# Tuning a minibinder against an NrfB-like cytochrome c protein

How do you cover a largely helical surface where tryptophan, methionine and leucine sit among amides and charged side chains? A binder has to shield the greasy groups from water without stranding the polar ones. That is the problem posed by this site on a bacterial cytochrome c-type protein NrfB-like domain-containing protein.

Target sequence: MSRNTWRTVLGAATLVCLMSFSPANADNSAAPNINQDPCLKCHKRNGTMQGVHGNEQLQLSCSNCHGEKGIHPRKPNDIMVFTTDITLPPLEANQRCWQCHDATTLGEQAWFHNMHANKLYCWSCHQLHPQDDPALQPPSSQVCRRCHAEQSQALQEVDHG

Starting minibinder, 63 residues: PYNFAEAGENTAKSILVKVEGIKDLLSKEQKLEVKFMLFISRDDVEVPQDVKDEIQDMINKLQ

The two are predicted to dock like this:
């Protein structure tokens, strides 16, 4: 109902005022905001989500990516770190992203998601915490050539012949 | 569950269909870019040999 319905609001003012102080307002304070997440009490310097996932309307928490705190910092714990030297294979690790980012949609948006999803981690290319993620820009072939140097060299030899 | 190996093969086939449809519209520089991507796909160990052969045929068509 629009706030511009003044006559309805005025006619029920006593009832609406009582409803306005109900526990529903307390429950709104529980909505997740990733940059007010309790994890930041310890991770102040490096835990801020400045990128697109920092949008408070998304109602994300740190645990949506990193897993539940559990007994962290005590070990063993279930906190996932997003480095490339982890032992979890890419296909399993990337599930953390695919919970929200549909794999079919990603492949349709950029074909190379299909070619790399079982070989590289999403964070091999994407940077999530910084404000800018260069991987969101359309890639030039120079990005590809950093790894595909053999194919780049083979192309030079074929086309000159 | 999503099968990424099958999706990778289907992606390679889809690229071939798209390239066939536009190959005569590509500039020389665009043909080099397409060939580069085709070389990457052709060399992927998870792509079946019959698909690799189709990729090679497309490379040969891009003069």
């Amino acid at each position: 109902m629009s706030r511009n319905t003044w006559r309805t609001v005025l006619g029920a003012a006593t009832l609406v005022c009582l409803m306005s102080f109900s526990p529903a307002n307390a429950d709104n304070s529980a909505a997740p905001n990733i940059n007010q997440d309790p994890c930041l009490k310890c991770h102040k310097r490096n835990g801020t989500m400045q990128g697109v996932h920092g949008n408070e309307q998304l109602q994300l928490s740190c645990s949506n990516c990193h897993g539940e705190k559990g007994i962290h910092p005590r070990k063993p714990n279930d906190i996932m770190v997003f480095t490339t030297d982890i032992t979890l294979p890419p296909l399993e690790a990337n599930q953390r992203c695919w919970q929200c980012h549909d794999a079919t949609t990603l492949g349709e948006q950029a074909w190379f998601h299909n070619m790399h999803a079982n070989k590289l981690y999403c964070w091999s290319c994407h940077q999530l915490h910084p404000q800018d993620d260069p991987a969101l820009q359309p890639p030039s072939s120079q990005v590809c050539r950093r790894c595909h140097a053999e194919q780049s060299q083979a192309l030079q030899e074929v086309d000159h012949g | 569950p999503y099968n990424f190996a099958e999706a990778g093969e289907n992606t390679a086939k889809s690229i071939l269909v798209k390239v066939e449809g536009i190959k005569d519209l590509l500039s020389k520089e665009q043909k080099l870019e397409v060939k580069f991507m085709l070389f990457i796909s052709r060399d992927d160990v998870e792509v079946p040999q019959d698909v690799k052969d189709e990729i090679q045929d497309m490379i040969n068509k891009l003069q």

Every structure and binding effect here is a computer prediction, not a measurement. Each step mutates the parent sequence, meaning the best design so far, and is judged against it.

## Step 1: E33R

The binder's E33, in helix 2, hydrogen bonds to target S141. Adding E33R to the binder should make binding weaker. The model cannot place this variant reliably, so there are no new contacts to read. Repulsion from the target's nearby R145 is one plausible cause. E33 stays.

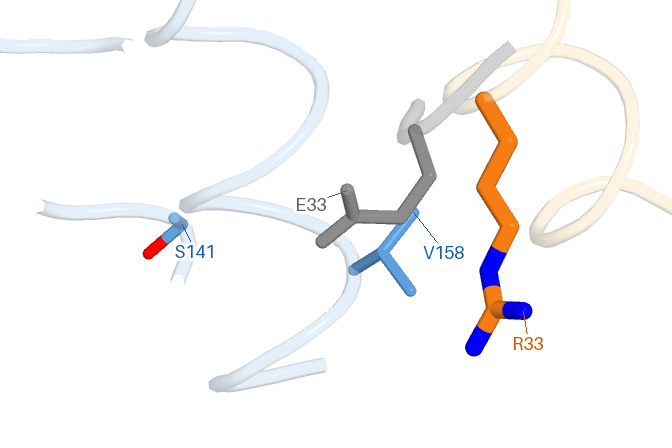
E33R with target S141 and V158, showing the old side chain in gray, the new one in orange and target residues in blue. Throughout, dashed lines are the polar contacts of just the one model drawn; the text counts only contacts that most of the models share.

## Step 2: Y2I

Y2, in the binder's opening loop, rests against target A103 and T104 and hydrogen bonds to N114. Per the model, Y2I probably leaves recognition of the target intact.

Isoleucine keeps the packing but not the hydrogen bond. Elsewhere, binder F4 leaves target A103, T11 loses its hydrogen bond to target N114, and D44 loses its salt bridge to target K119. The contacts don't explain why this costs so little. The parent sequence is retained.

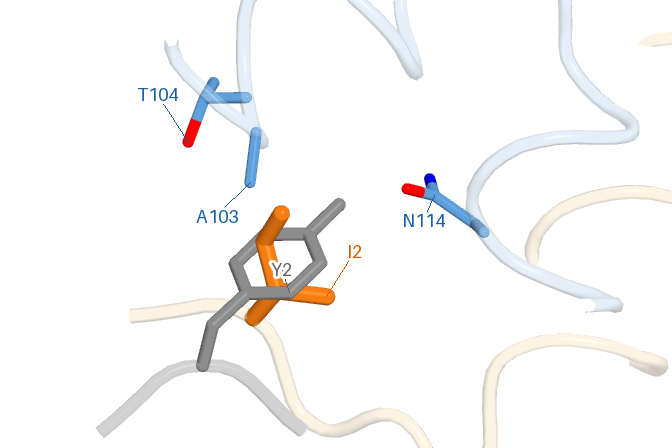
Y2I beside target A103, T104 and N114.

## Step 3: S41I

The binder's S41, in helix 2, only grazes target M115. In terms of predicted binding, S41I is an improvement over the parent sequence. Isoleucine lies against both W111 and M115 of the target, probably burying nonpolar surface that a small, polar serine leaves uncovered. S41I is carried forward.

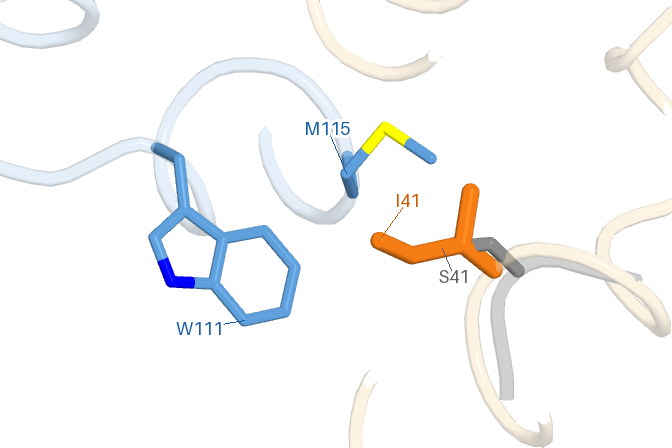
S41I beside target W111 and M115.

## Step 4: Y2L

This mutation again replaces the binder tyrosine that meets target A103, T104 and N114. Judged against the parent sequence, Y2L confers no real change in modelled binding. Leucine finds no lasting partner, and binder K35 slips off target L155. Apparently the tyrosine's contacts are dispensable in this background. With nothing gained, Y2 stays.

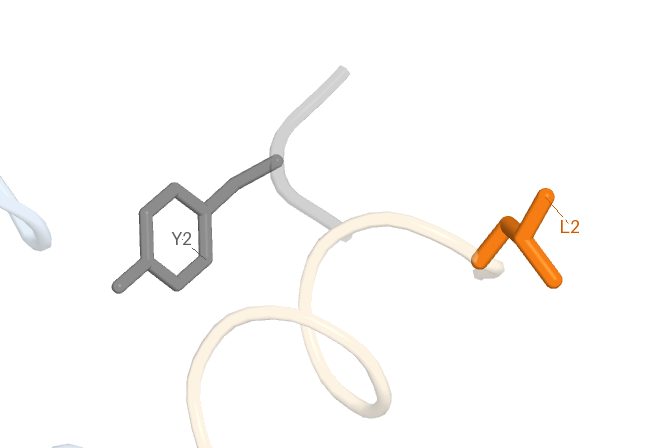
Y2L, with the old binder overlaid on the new pose and no target residue near enough to draw.

## Step 5: F36V and F39D

Both rings project from binder helix 2. F36 touches target S141, C144, R145, H148, Q151 and S152, while F39 covers Q151, A154, L155 and V158. The F36V and F39D pair is predicted to leave this binder less able to bind the target.

V36 reaches only target S152 and L155, and D39 touches L155 and hydrogen bonds to Q151. Binder E33 also loses its salt bridge to target R145, and K35 its contact with target L155. Lost aromatic coverage is a likely cause, though the blame can't be divided. Neither mutation is kept.

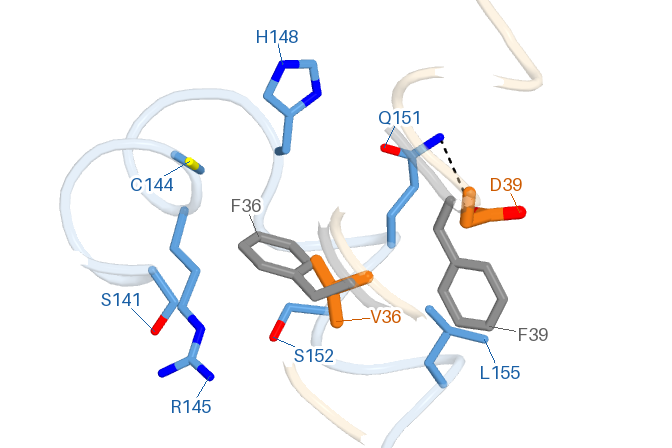
F36V and F39D among target S141, C144, R145, H148, Q151, S152 and L155.

## Step 6: E33R and F36V

In the parent sequence, E33 pairs with target S141 and R145, and F36 lies along the target between S141 and S152. Here's the takeaway for E33R with F36V: predicted binding deteriorates sharply.

No trustworthy bound arrangement emerges, as with E33R alone. Reversing a charge while shrinking the ring one turn away may undermine this whole patch. Both mutations are dropped.

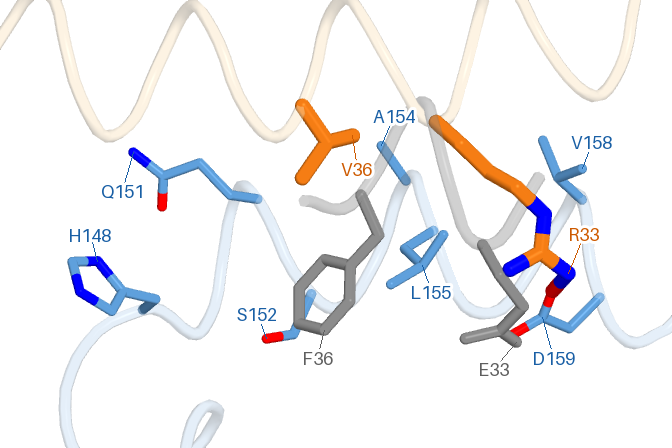
F36V and E33R with target H148, Q151, S152, A154, L155, V158 and D159.

## Step 7: E9K

E9, in binder helix 1, has no persistent contact with the target. Adding E9K should make binding no different. Lysine finds no partner either, which suggests this position is too far from the interface for its charge to matter much. E9 stays.

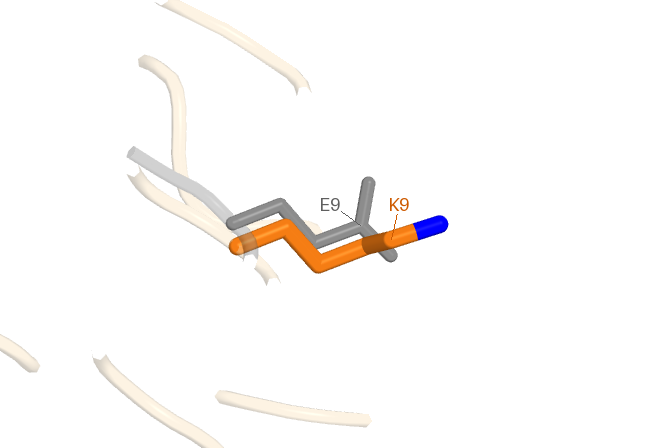
E9K, with no target residue close enough to show.

## Step 8: G8I

G8, also in binder helix 1, just brushes target M115. Per the model, G8I probably enhances recognition of the target, and by a large margin.

Isoleucine now sits against M115, while binder Y2 takes over target W98 and A117 from F4. The new side chain likely fills space beside the methionine, and replacing a flexible glycine may also steady the helix. G8I joins the parent sequence.

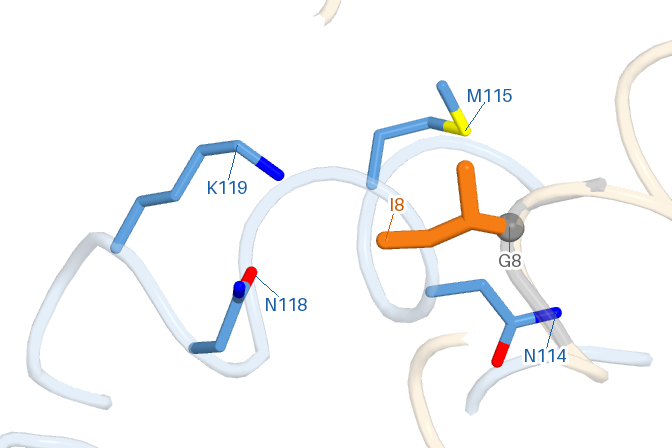
G8I with target N114, M115, N118 and K119.

## Step 9: I40Q

I40, in binder helix 2, leans on target H148 and Q151. In terms of computed binding, I40Q is a step backward from the parent sequence.

Glutamine touches the same residues. Farther off, target W98 and A117 pass from binder Y2 back to F4, which loses target N118. The local contacts don't explain the result, though partly burying an amide with no hydrogen bond to the target could be costly. I40 stays.

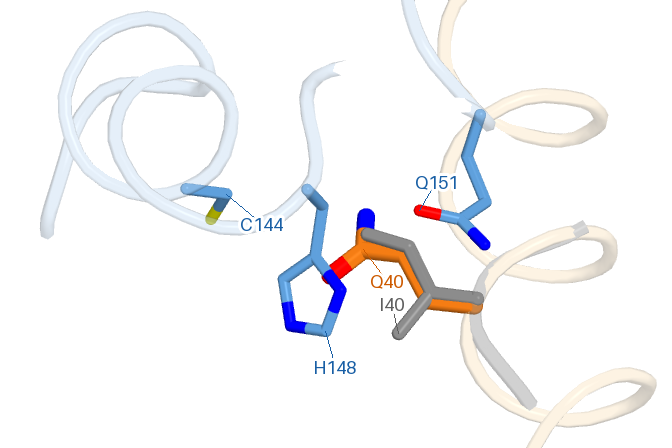
I40Q beside target C144, H148 and Q151.

## Step 10: F4I and K35I

F4 in binder helix 1 contacts target L91 and N118, and K35 in helix 2 lies against target L155. Judged against the parent sequence, F4I with K35I confers improved binding in the model.

I4 meets target A117 and N118, and I35 keeps L155. Binder F39 and Q63 pick up target V158, while I41 loses target M115. Isoleucine may suit a leucine neighbor better than lysine does, but either mutation could be responsible. Both are carried forward.

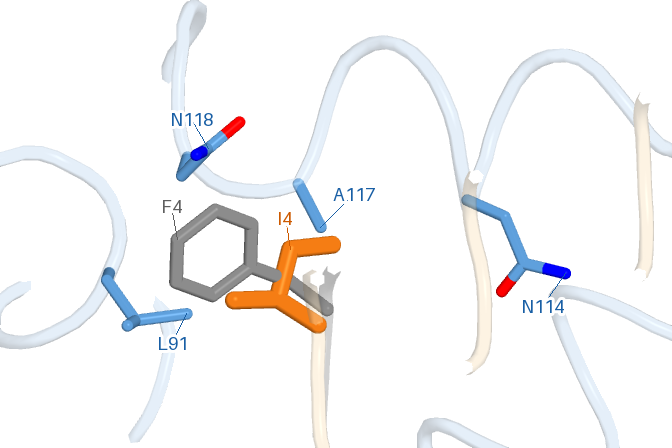
F4I with target L91, N114, A117 and N118.

## Step 11: I41V

Binder I41 now rests on target W111 alone. The I41V variant is expected to be just as able to bind the target. Valine still reaches the tryptophan, so isoleucine's extra carbon seems unnecessary. The parent sequence keeps I41.

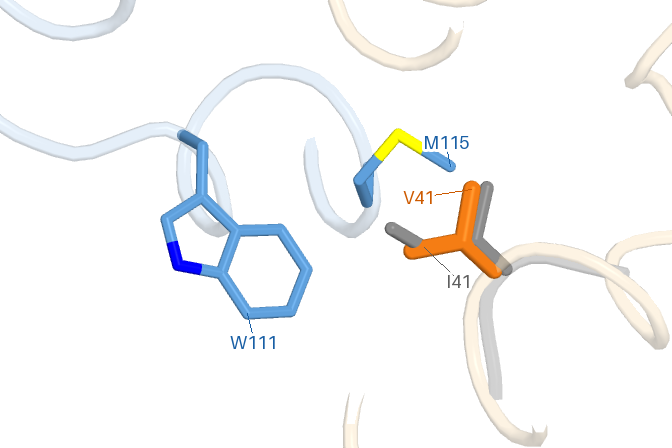
I41V beside target W111 and M115.

## Step 12: I41L

I41L moves the branch point of the same binder side chain next to target W111. The takeaway here is that predicted binding holds steady. Leucine touches target M115 as well as W111, with no evident benefit. Taken with serine and valine, this suggests nonpolar character matters more than exact shape. I41 stays.

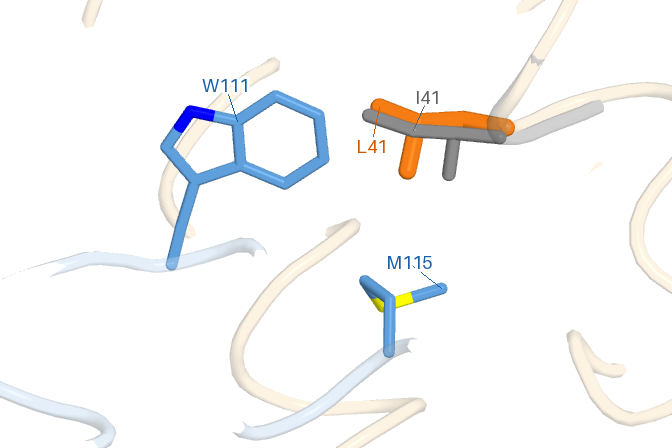
I41L beside target W111 and M115.

## Step 13: F36H

Binder F36 is surrounded by target S141, C144, R145, H148, Q151, S152 and now L155. Introducing F36H should make binding weaker.

Histidine keeps R145, Q151 and L155 and hydrogen bonds to S152, but gives up S141, C144 and H148. The new bond apparently cannot repay the packing lost with a smaller, more polar ring. F36 stays.

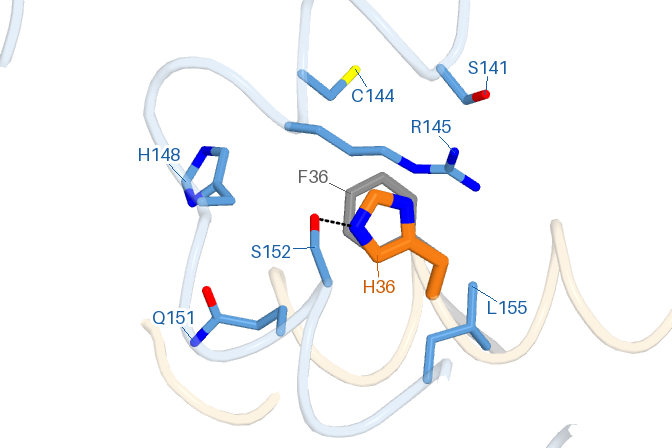
F36H among target S141, C144, R145, H148, Q151, S152 and L155.

## Step 14: I35V and I40Y

Binder I35 contacts target L155, and I40 contacts target H148 and Q151. Per the model, I35V with I40Y probably impairs recognition of the target.

V35 hardly reaches L155. Y40 adds target C144 to the existing contacts, but binder F36 loses H148. The tyrosine may crowd F36, the valine may be too short, or both. Neither is kept.

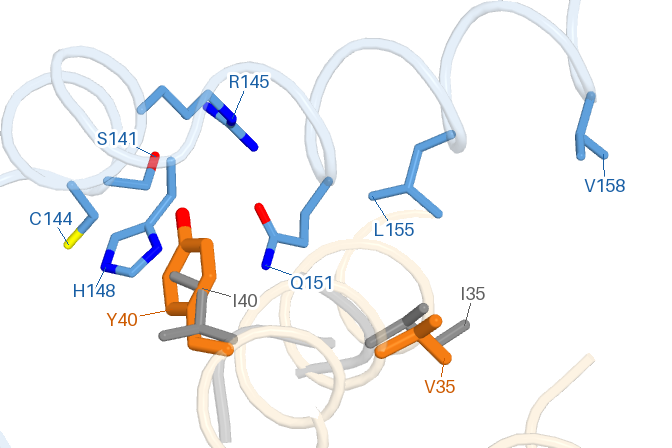
I40Y and I35V with target S141, C144, R145, H148, Q151, L155 and V158.

## Step 15: Y2N and L32G

Binder Y2 covers target W98, A103, T104 and A117 and hydrogen bonds to N114. L32, in binder helix 2, meets target L155 and D159. For predicted binding, Y2N with L32G is a setback relative to the parent sequence.

N2 has no stable contact, G32 only skims L155, and binder A7 loses target N114. The earlier tolerance at position 2 casts suspicion on L32G, which removes packing and could loosen the helix. However, Y2 has gained contacts since then, and neither mutation is tested alone. Both are dropped.

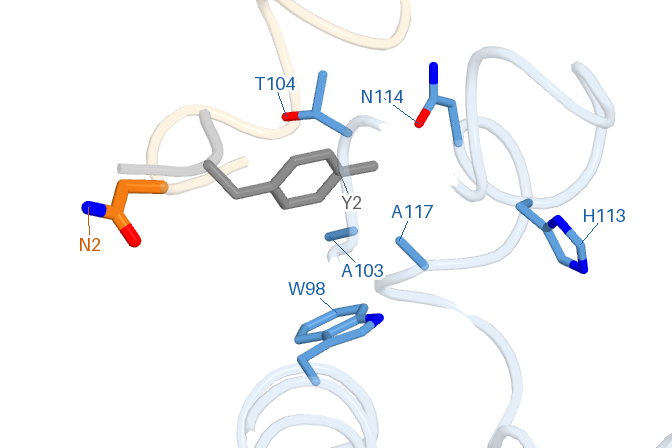
Y2N with target W98, A103, T104, H113, N114 and A117.

## Step 16: I4V and E46D

Binder I4 touches target A117 and N118. E46, in a binder loop, hydrogen bonds to target N118 and forms a salt bridge with K119. Against the parent sequence, I4V with E46D is computed to confer improved binding.

V4 trades A117 for target L91 and keeps N118, while D46 preserves both polar interactions. The shorter side chains may fit with less strain, but the contacts don't settle which mutation helps. Both are kept.

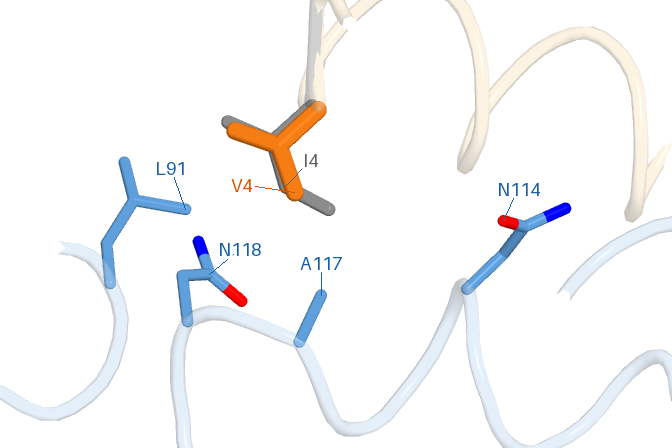
I4V with target L91, N114, A117 and N118.

## What this target wants from a binder

The best design of the series: PYNVAEAIENTAKSILVKVEGIKDLLSKEQKLEVIFMLFIIRDDVDVPQDVKDEIQDMINKLQ

It differs from the start by F4V, G8I, K35I, S41I and E46D. Its predicted binding is far better, and its interface is modelled with confidence.

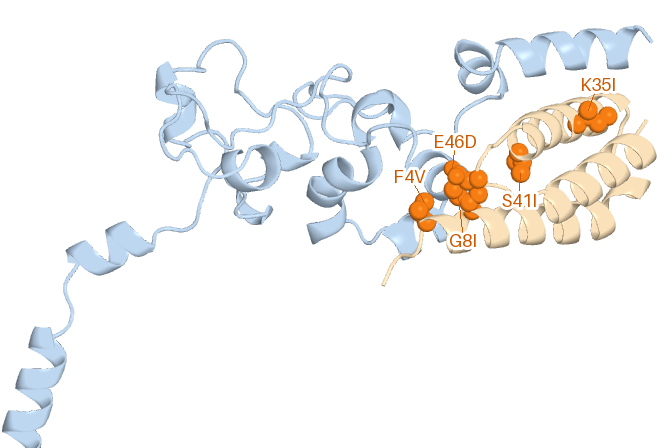
The whole final complex, with the target pale blue, the binder pale orange and side chains that differ from the start as orange spheres.

The predictions favor aliphatic side chains over target W111 and M115. Isoleucine at binder position 8 gives the largest gain from a single mutation, and isoleucine, valine or leucine all serve at 41. Along the target stretch from S141 to D159, they favor phenylalanine at binder position 36 and isoleucine at 40. The binder's L32, I35 and F39 extend that nonpolar face, though their support comes only from paired mutations.

Around this core, the favored design places acids opposite the target's basic residues: E33 against target R145, and D44 and D46 against target K119. Valine is enough at binder position 4, at least alongside D46. Position 9 tolerates lysine, and position 2 tolerates isoleucine or leucine in the backgrounds tried.

The predictions argue against arginine at binder position 33, a smaller or more polar residue at 36, and glutamine at 40. They also caution against giving up broad nonpolar packing to gain a hydrogen bond.